The target, a DUF4123 domain-containing protein from Duganella sp. Leaf126: MMSVITTQESQTTLARRLAAWCVVEADQQRFNFRFPDTRRLPCIYAALTEQQRQQMTGPAAEWSYIARDGTWEHLSLIPGITSIHNDVPKLTAQQFAALVADSEGDEIASMLHYRGVMTTEDPYLHHLIISEALKVSRSSSLNAQDKLDWCESCILERQLLSTPKIISKFSSWKKARLTNN

The starting design, a 72-residue minibinder: DFLEEEMAKLLTPVSESPPPGAGETRRIYILPGDDEDDFLEALEILGDEPLTEEEKEAYREKRRRRRERRRR

A model of the two together, with the target as the first chain:
């Protein structure tokens, strides 16, 4: 997954600008800010404030990336010339929580791959299935194991069900889990 | 700075040299993720023509050398 950046900045200046965002701070802890990973990039950019977006992209005219489905997408840039700051960027608890929630689907996909239940090499379909499963189950506050098992049950359907069908499936699945455990 | 140097190693100009001329220019950089095949696909999308196998191999070798330096 790749980004293409069009800018007036030299390679050295752009590298300095982007390097200022490689590490961020949340809750007095430092984290890798994985904006080069285009699976993370849309949520990373969406979580930033307008000022933070301007600092990260500077005078860039275009920032395009290959999305999970292989199609070409663009960040909605806020044009402007900004100086490069040296301080470690700080994220609010709300910004950080959004990033953690976004990464969960890929963590589950990795665990299901290790279990051997992903029998096709269609990572985009798997991503869609897991994402919708997590969205449907979010209000039920499943523990980590139940969440993994729920996502697995959706993967085993081998196709992306419509949202109403996933909602119906979840209701039946949850009822069966709580009674049979 | 270490992070600046590593980021500069990751950024790949579309051409090996800057455009000739004075004044403000548009420059195009590829920022690769961890998937080498996606990097080559992005190059083909940017260009008007498919990459030859020789061109693909040249870029694979550049990326391999960069990854070796990062691990060291």
């Amino acid at each position: 997954m790749m980004s293409v950046i069009t800018t007036q900045e030299s390679q050295t200046t752009l590298a300095r600008r982007l390097a200022a965002w490689c590490v961020v701070e949340a809750d007095q802890q430092r984290f890798n800010f994985r904006f080069p990973d285009t699976r993370r990039l849309p949520c990373i950019y969406a979580a930033l404030t307008e000022q933070q977006r301007q600092q990260m992209t500077g005078p860039a005219a275009e920032w395009s990336y290959i999305a999970r489905d292989g199609t070409w997408e663009h960040l909605s840039l806020i044009p402007g010339i900004t100086s490069i700051h040296n301080d470690v960027p700080k994220l609010t608890a709300q910004q950080f929580a959004a990033l953690v929630a976004d990464s969960e689907g890929d963590e589950i996909a990795s665990m299901l791959h290790y279990r051997g239940v992903m029998t096709t090499e269609d990572p985009y379909l798997h991503h869609l299935i897991i994402s919708e499963a997590l969205k449907v189950s979010r209000s039920s506050s499943l523990n980590a194991q139940d969440k993994l098992d729920w996502c697995e049950s959706c993967i085993l359907e081998r196709q992306l069900l419509s949202t109403p069908k996933i909602i119906s499936k979840f209701s039946s699945w949850k009822k069966a889990r709580l009674t049979n455990n | 700075d270490f992070l600046e140097e590593e980021m500069a190693k990751l950024l790949t100009p579309v051409s090996e040299s800057p455009p000739p001329g004075a004044g403000e220019t548009r420059r195009i950089y590829i920022l690769p993720g961890d998937d080498e095949d996606d990097f080559l696909e992005a190059l083909e999308i940017l260009g008007d023509e498919p990459l030859t196998e020789e061109e693909k191999e040249a870029y694979r070798e550049k990326r391999r050398r960069r990854r070796e330096r990062r691990r060291r």

The site lay around the target's N-terminal strand and the helix that follows it. The binder's first strand paired with the target's through backbone hydrogen bonds from R27, Y29 and L31. Nearby, binder residues E4, M7 and L11 rested against the target helix, between L14 and A19. All structures here were modelled, and every effect on binding was a computed judgement of the interface, never a measurement.

## Mutant 1: Y29V, F39Q, L46I

Binder Y29 paired with target I5, packed against T7, Q11 and L14, and hydrogen-bonded to the backbone of E9 and Q11. Binder F39 and L46 had no consistent contacts. The mutant scored far below the starting design and could not be placed reliably. Valine lacks tyrosine's reach and hydroxyl, a plausible cause, though the three edits were not separated.

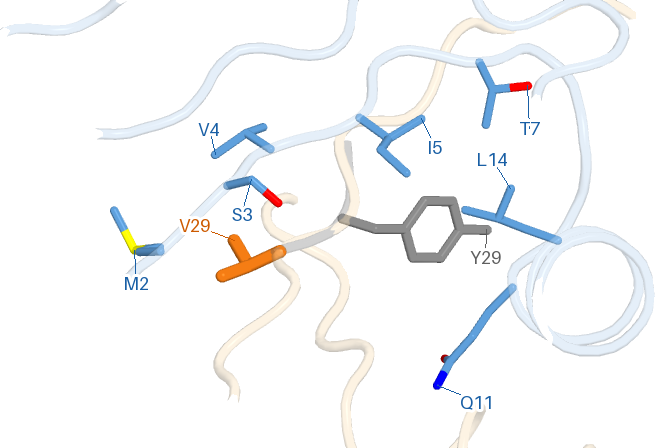
Y29V beside target I5, T7, Q11 and L14, with the old side chain in gray, the new in orange and target residues in blue. Here and below, any dashes link polar atoms that lie close in one sampled model; only those that persist from model to model count as bonds in the text.

## Mutant 2: L11M

Binder L11 lay against target L14 and A15, its backbone hydrogen-bonded to Q11. Methionine brought a predicted loss and left the binding mode uncertain. It is also hydrophobic, so leucine's compact, branched shape probably mattered.

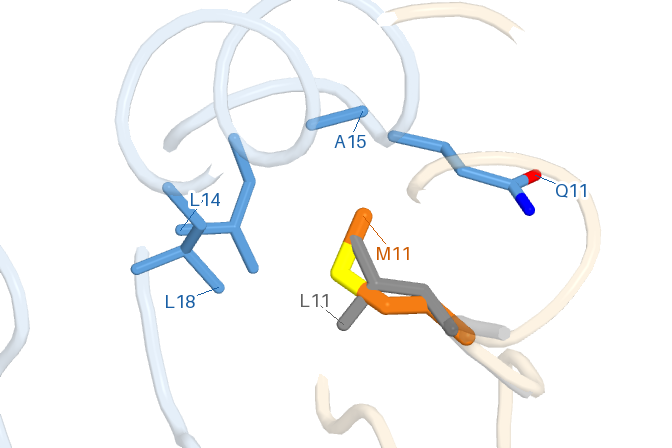
L11M with target Q11, L14, A15 and L18.

## Mutant 3: L3S, L11Q, Y29K

Binder L3 only grazed target A19, C22 and V23, whereas L11 and Y29 both packed against target L14. The predicted loss was large, with no dependable model of the complex. Polar replacements may have stripped the nonpolar cover from L14, but no single edit could be blamed.

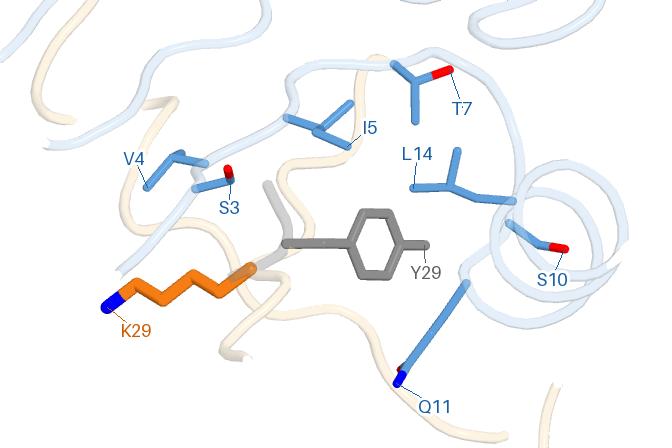
Y29K near target I5, T7, Q11 and L14.

## Mutant 4: I30V

Binder I30, in the first strand, touched target M2. The mutant scored level with the starting design and was not kept. Valine preserved the contact, suggesting that either β-branched, strand-favoring residue sufficed.

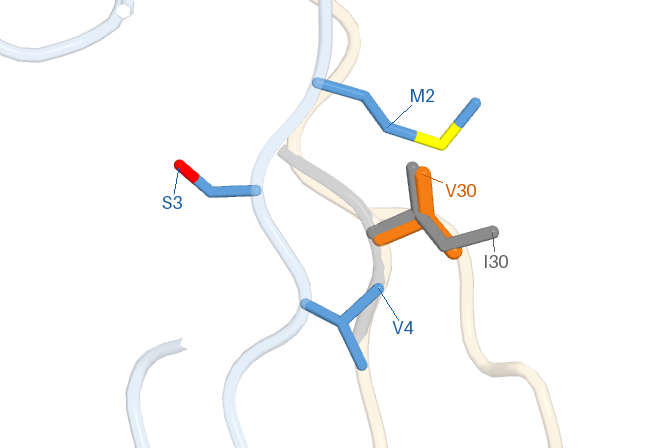
I30V alongside target M2, S3 and V4.

## Mutant 5: L31N

Binder L31 paired with the backbone of target S3 and packed against I5, F35 and P36. Asparagine scored below the starting design. It held no lasting contact, and the binder shifted, with R26 replacing R27 as the backbone partner of target T7. A small polar amide probably could not anchor the strand on this nonpolar patch.

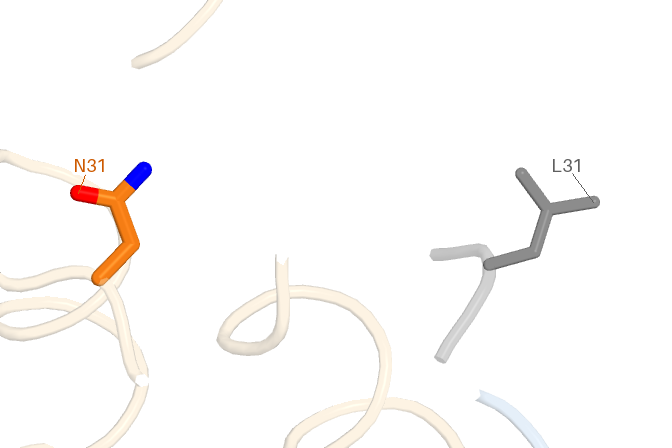
L31N, with the old binder laid onto the new pose and no target residue near enough to draw.

## Mutant 6: L31W

Tryptophan replaced the same binder leucine, over target I5, F35 and P36. The result was a predicted loss. W31 kept the original contacts and also reached target L18 and W63, so the contacts did not explain the decline. The ring may have been too bulky for a comfortable fit.

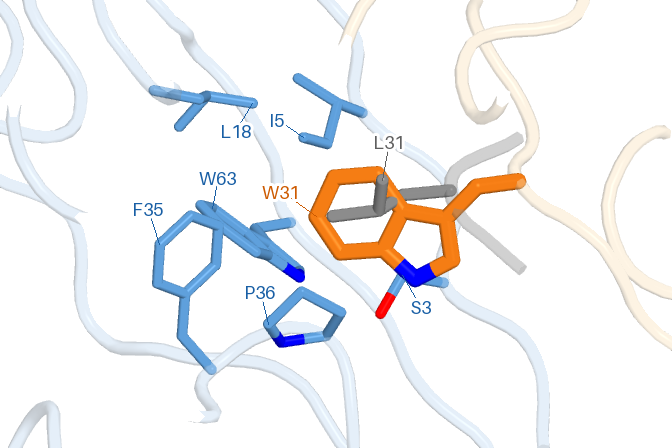
L31W among target S3, I5, L18, F35, P36 and W63.

## Mutant 7: L3R, I28T, F39D

Binder L3 brushed the target helix, I28 brushed target V4, I5 and T6, and F39 had no regular partner. The score was essentially unchanged, and the edits were dropped. Binder R3 packed against target V23 and T28 hydrogen-bonded to T6, while binder D34 came near the like-charged target D37. Small effects may have cancelled.

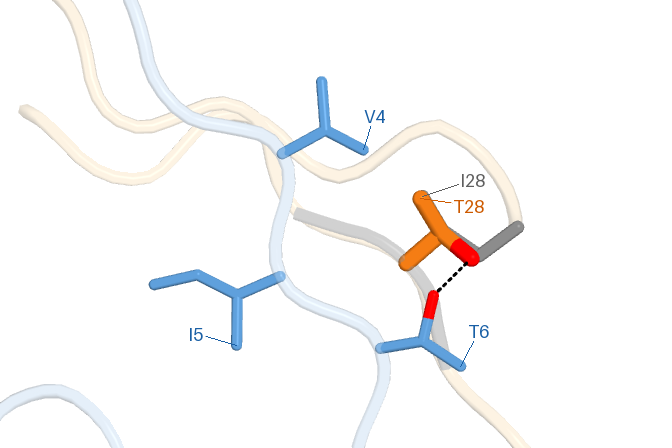
I28T facing target V4, I5 and T6.

## Mutant 8: Y29W

This edit exchanged binder Y29, between target T7, Q11 and L14, for a larger aromatic. The mutant scored below the starting design and had no trustworthy placement. Together with the valine and lysine mutants, this suggested a need for tyrosine's particular shape and its hydroxyl, well suited to bonding with the target backbone.

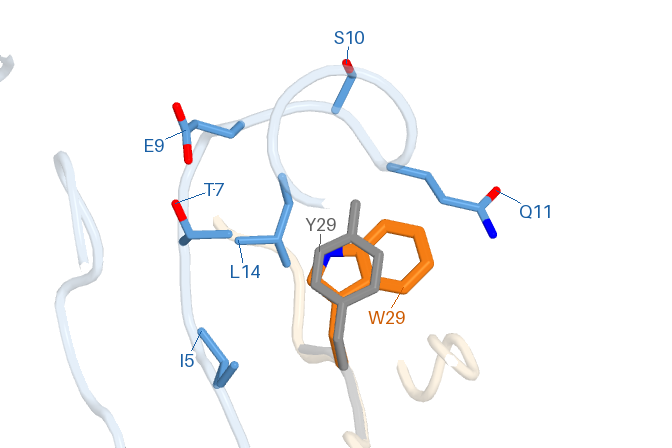
Y29W with target T7, E9, Q11 and L14.

## Mutant 9: R27E, L31P, D34E

Binder R27 paired with target T7 and lay against E9 and S10, L31 paired with target S3, and D34 had no steady partner. A predicted loss followed, and the complex was modelled without confidence. Proline lacks the backbone NH used in strand pairing, and glutamate at 27 could repel target E9; either might have contributed.

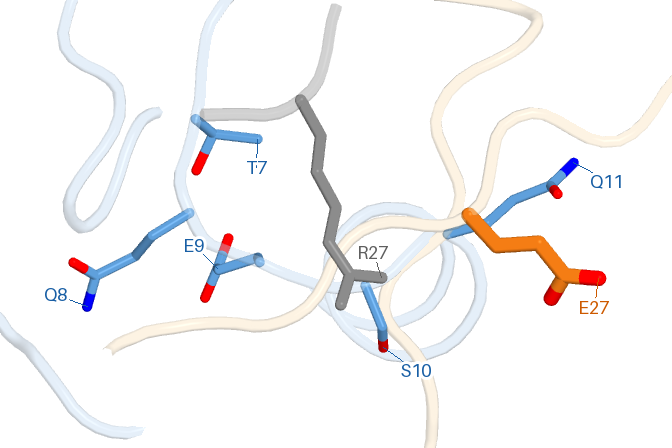
R27E near target T7, E9 and S10, with the variant laid onto the earlier design's pose.

## Mutant 10: M7L

From the first helix, binder M7 contacted target A15, L18 and F35. Leucine scored below the starting design. It retained A15 and L18 but touched A19 instead of F35. Methionine's longer, flexible chain probably fitted this surface better.

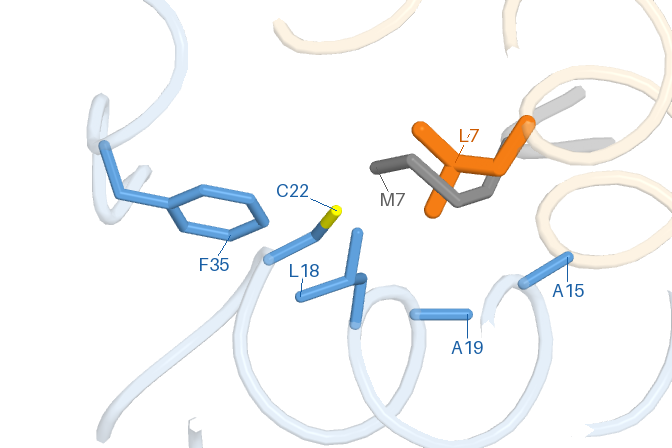
M7L against target A15, L18, A19 and F35.

## Mutant 11: L43F

Binder L43, in the second strand, had no persistent contact with the target. Phenylalanine gave a predicted gain, and this mutant became the working design. The ring packed among target F31, F96, L99 and V100, while binder L3 settled against target C22. Burying an aromatic in that hydrophobic pocket probably supplied a second anchor, away from the first strand.

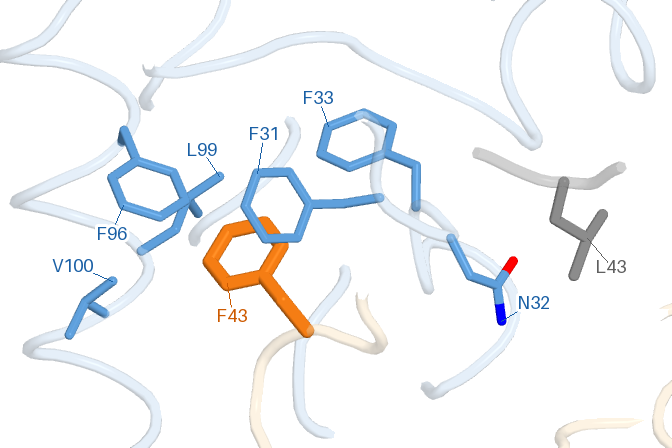
L43F with target F31, F96, L99 and V100, the old binder laid onto the new pose.

## Mutant 12: L51Q

Binder L51, in a loop, lightly touched target R30. The mutant scored about even with the working design, which was retained. Glutamine found no partner, and binder L3 and L46 lost some packing. The position was probably too peripheral to matter much.

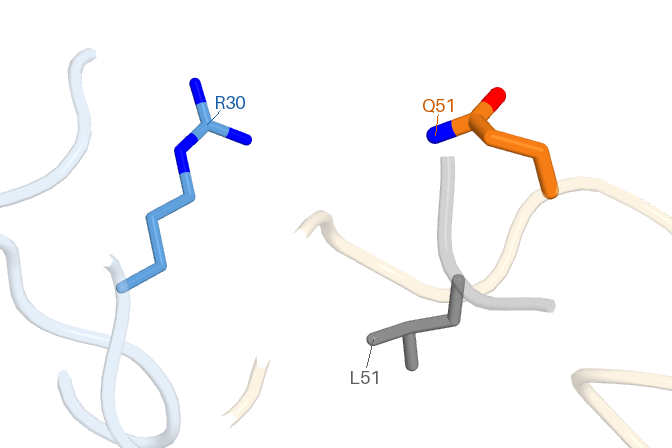
L51Q near target R30.

## Mutant 13: E36P, L40P, E41S

In the loop before the second strand, binder E36 hydrogen-bonded to the backbone of target M1, L40 had no steady contact, and E41 skimmed target R34 and E107. The mutant scored above the working design and replaced it, carrying all three edits forward.

The binder's backbone now hydrogen-bonded to target arginines: P36 to R39, P40 to R40, S41 to R34, and the unchanged F39 to R34 and R39. P40 also packed against target D106 and E107. The prolines may have stiffened the loop in a shape that presented its carbonyls to the arginines, but the credit belonged to the set.

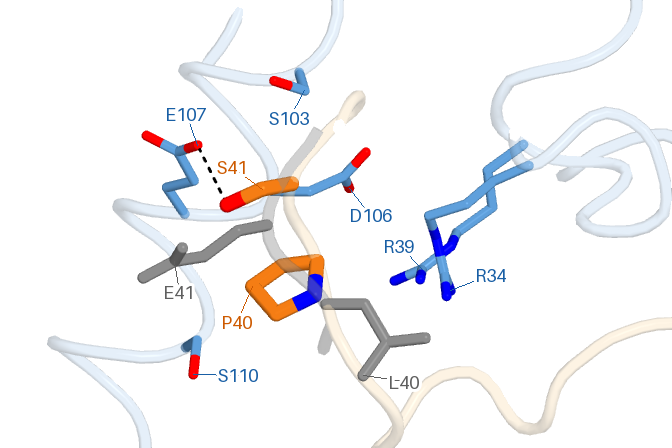
L40P and E41S with target R34, R39, D106 and E107.

## Mutant 14: L11T

In the working design, binder L11 covered target L14, A15 and L18 and hydrogen-bonded to Q11. Threonine produced a large predicted loss. The backbone bond survived, but the packing disappeared. As with methionine and glutamine, the replacement apparently could not reproduce leucine's fit against the helix.

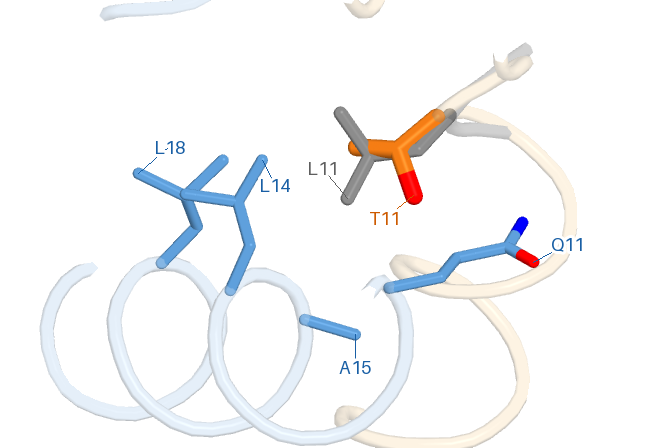
L11T beside target Q11, L14, A15 and L18.

## Mutant 15: F43A

Binder F43 now sat among target V24, F31, F33, L91, F96, L99 and V100. With alanine, the mutant scored below the working design. The methyl group scarcely reached F31 and F96, and the binder's loop lost its backbone bonds to target R39 and R40. The ring therefore seemed both to fill the pocket and to position the loop.

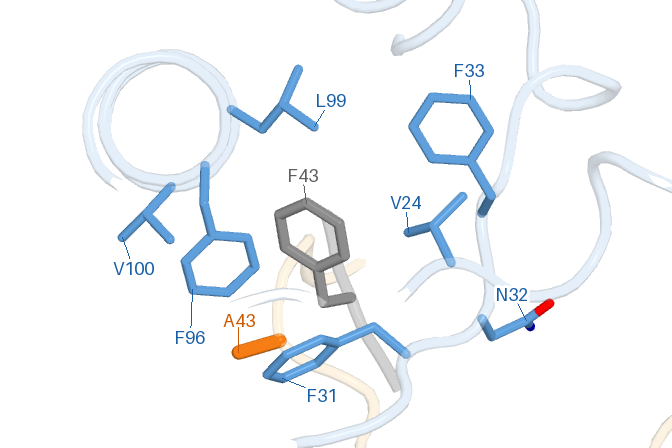
F43A with target V24, F31, F33, F96, L99 and V100.

## Mutant 16: F39P, E44H, K62L

Binder F39 made backbone bonds to target R34 and R39, E44 paired with target N32 and formed a further hydrogen bond to it, and K62 lay near the like-charged R34. The mutant fell far below the working design in score, with no reliable binding mode. Proline may have distorted the loop, or histidine disturbed the bonding to N32, outweighing any relief of charge repulsion.

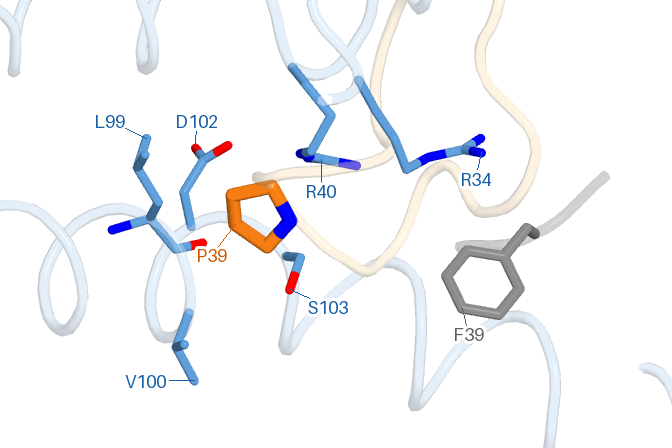
F39P near target R34, R40, L99 and V100, with the variant laid onto the earlier design's pose.

## Mutant 17: G33D

Binder G33, just past the first strand, paired with the backbone of target M1. Aspartate yielded a predicted gain and was kept. It preserved that pairing, packed against target M1, D37 and T38, and hydrogen-bonded to T38 and its backbone. These bonds probably outweighed the nearby negative charge of D37. Binder M7 and L31 lost contact with target F35, so that contact appeared dispensable here.

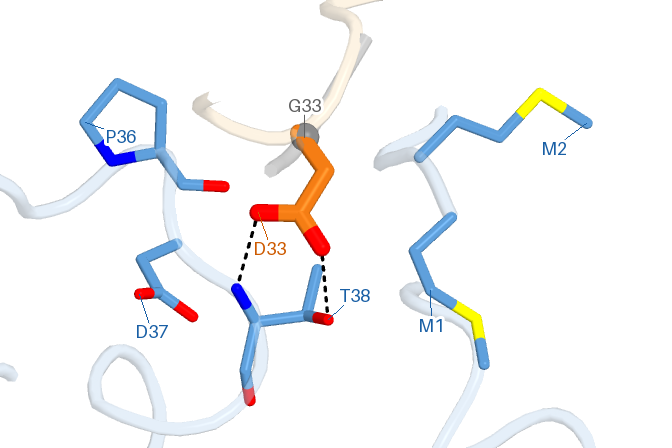
G33D with target M1, D37 and T38.

## The final design

Mutant 17 was the best overall. Carrying G33D, E36P, L40P, E41S and L43F, it scored far above the starting design, with a confidently predicted interface.

Its sequence: DFLEEEMAKLLTPVSESPPPGAGETRRIYILPDDDPDDFPSAFEILGDEPLTEEEKEAYREKRRRRRERRRR

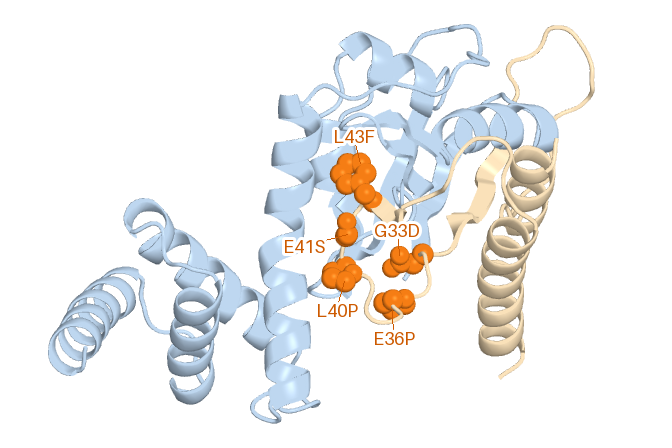
The whole final complex, with the target in pale blue, the binder in pale orange and side chains that differ from the start as orange spheres.

The predictions favored a binder that paired with two target strands and anchored each with well-fitted side chains. In the first region, they preferred tyrosine at binder position 29, leucine at 11 and 31, and methionine at 7, covering target I5, L14, A15 and L18. In the second, they favored phenylalanine at 43, buried beside target F31 and F96, with its neighbor E44 bonded to target N32. Between the regions, they rewarded aspartate at 33, bonding to target T38, and the combination of P36, P40 and S41, whose backbone engaged the target's arginines.

Binder positions 30 and 51 tolerated the changes tried. The predictions argued against small or polar residues at the hydrophobic anchors, tryptophan at 29 or 31, and even conservative swaps at 7 and 11. Proline at 31 or 39 appeared only in combinations that scored lower, and so remained suspect.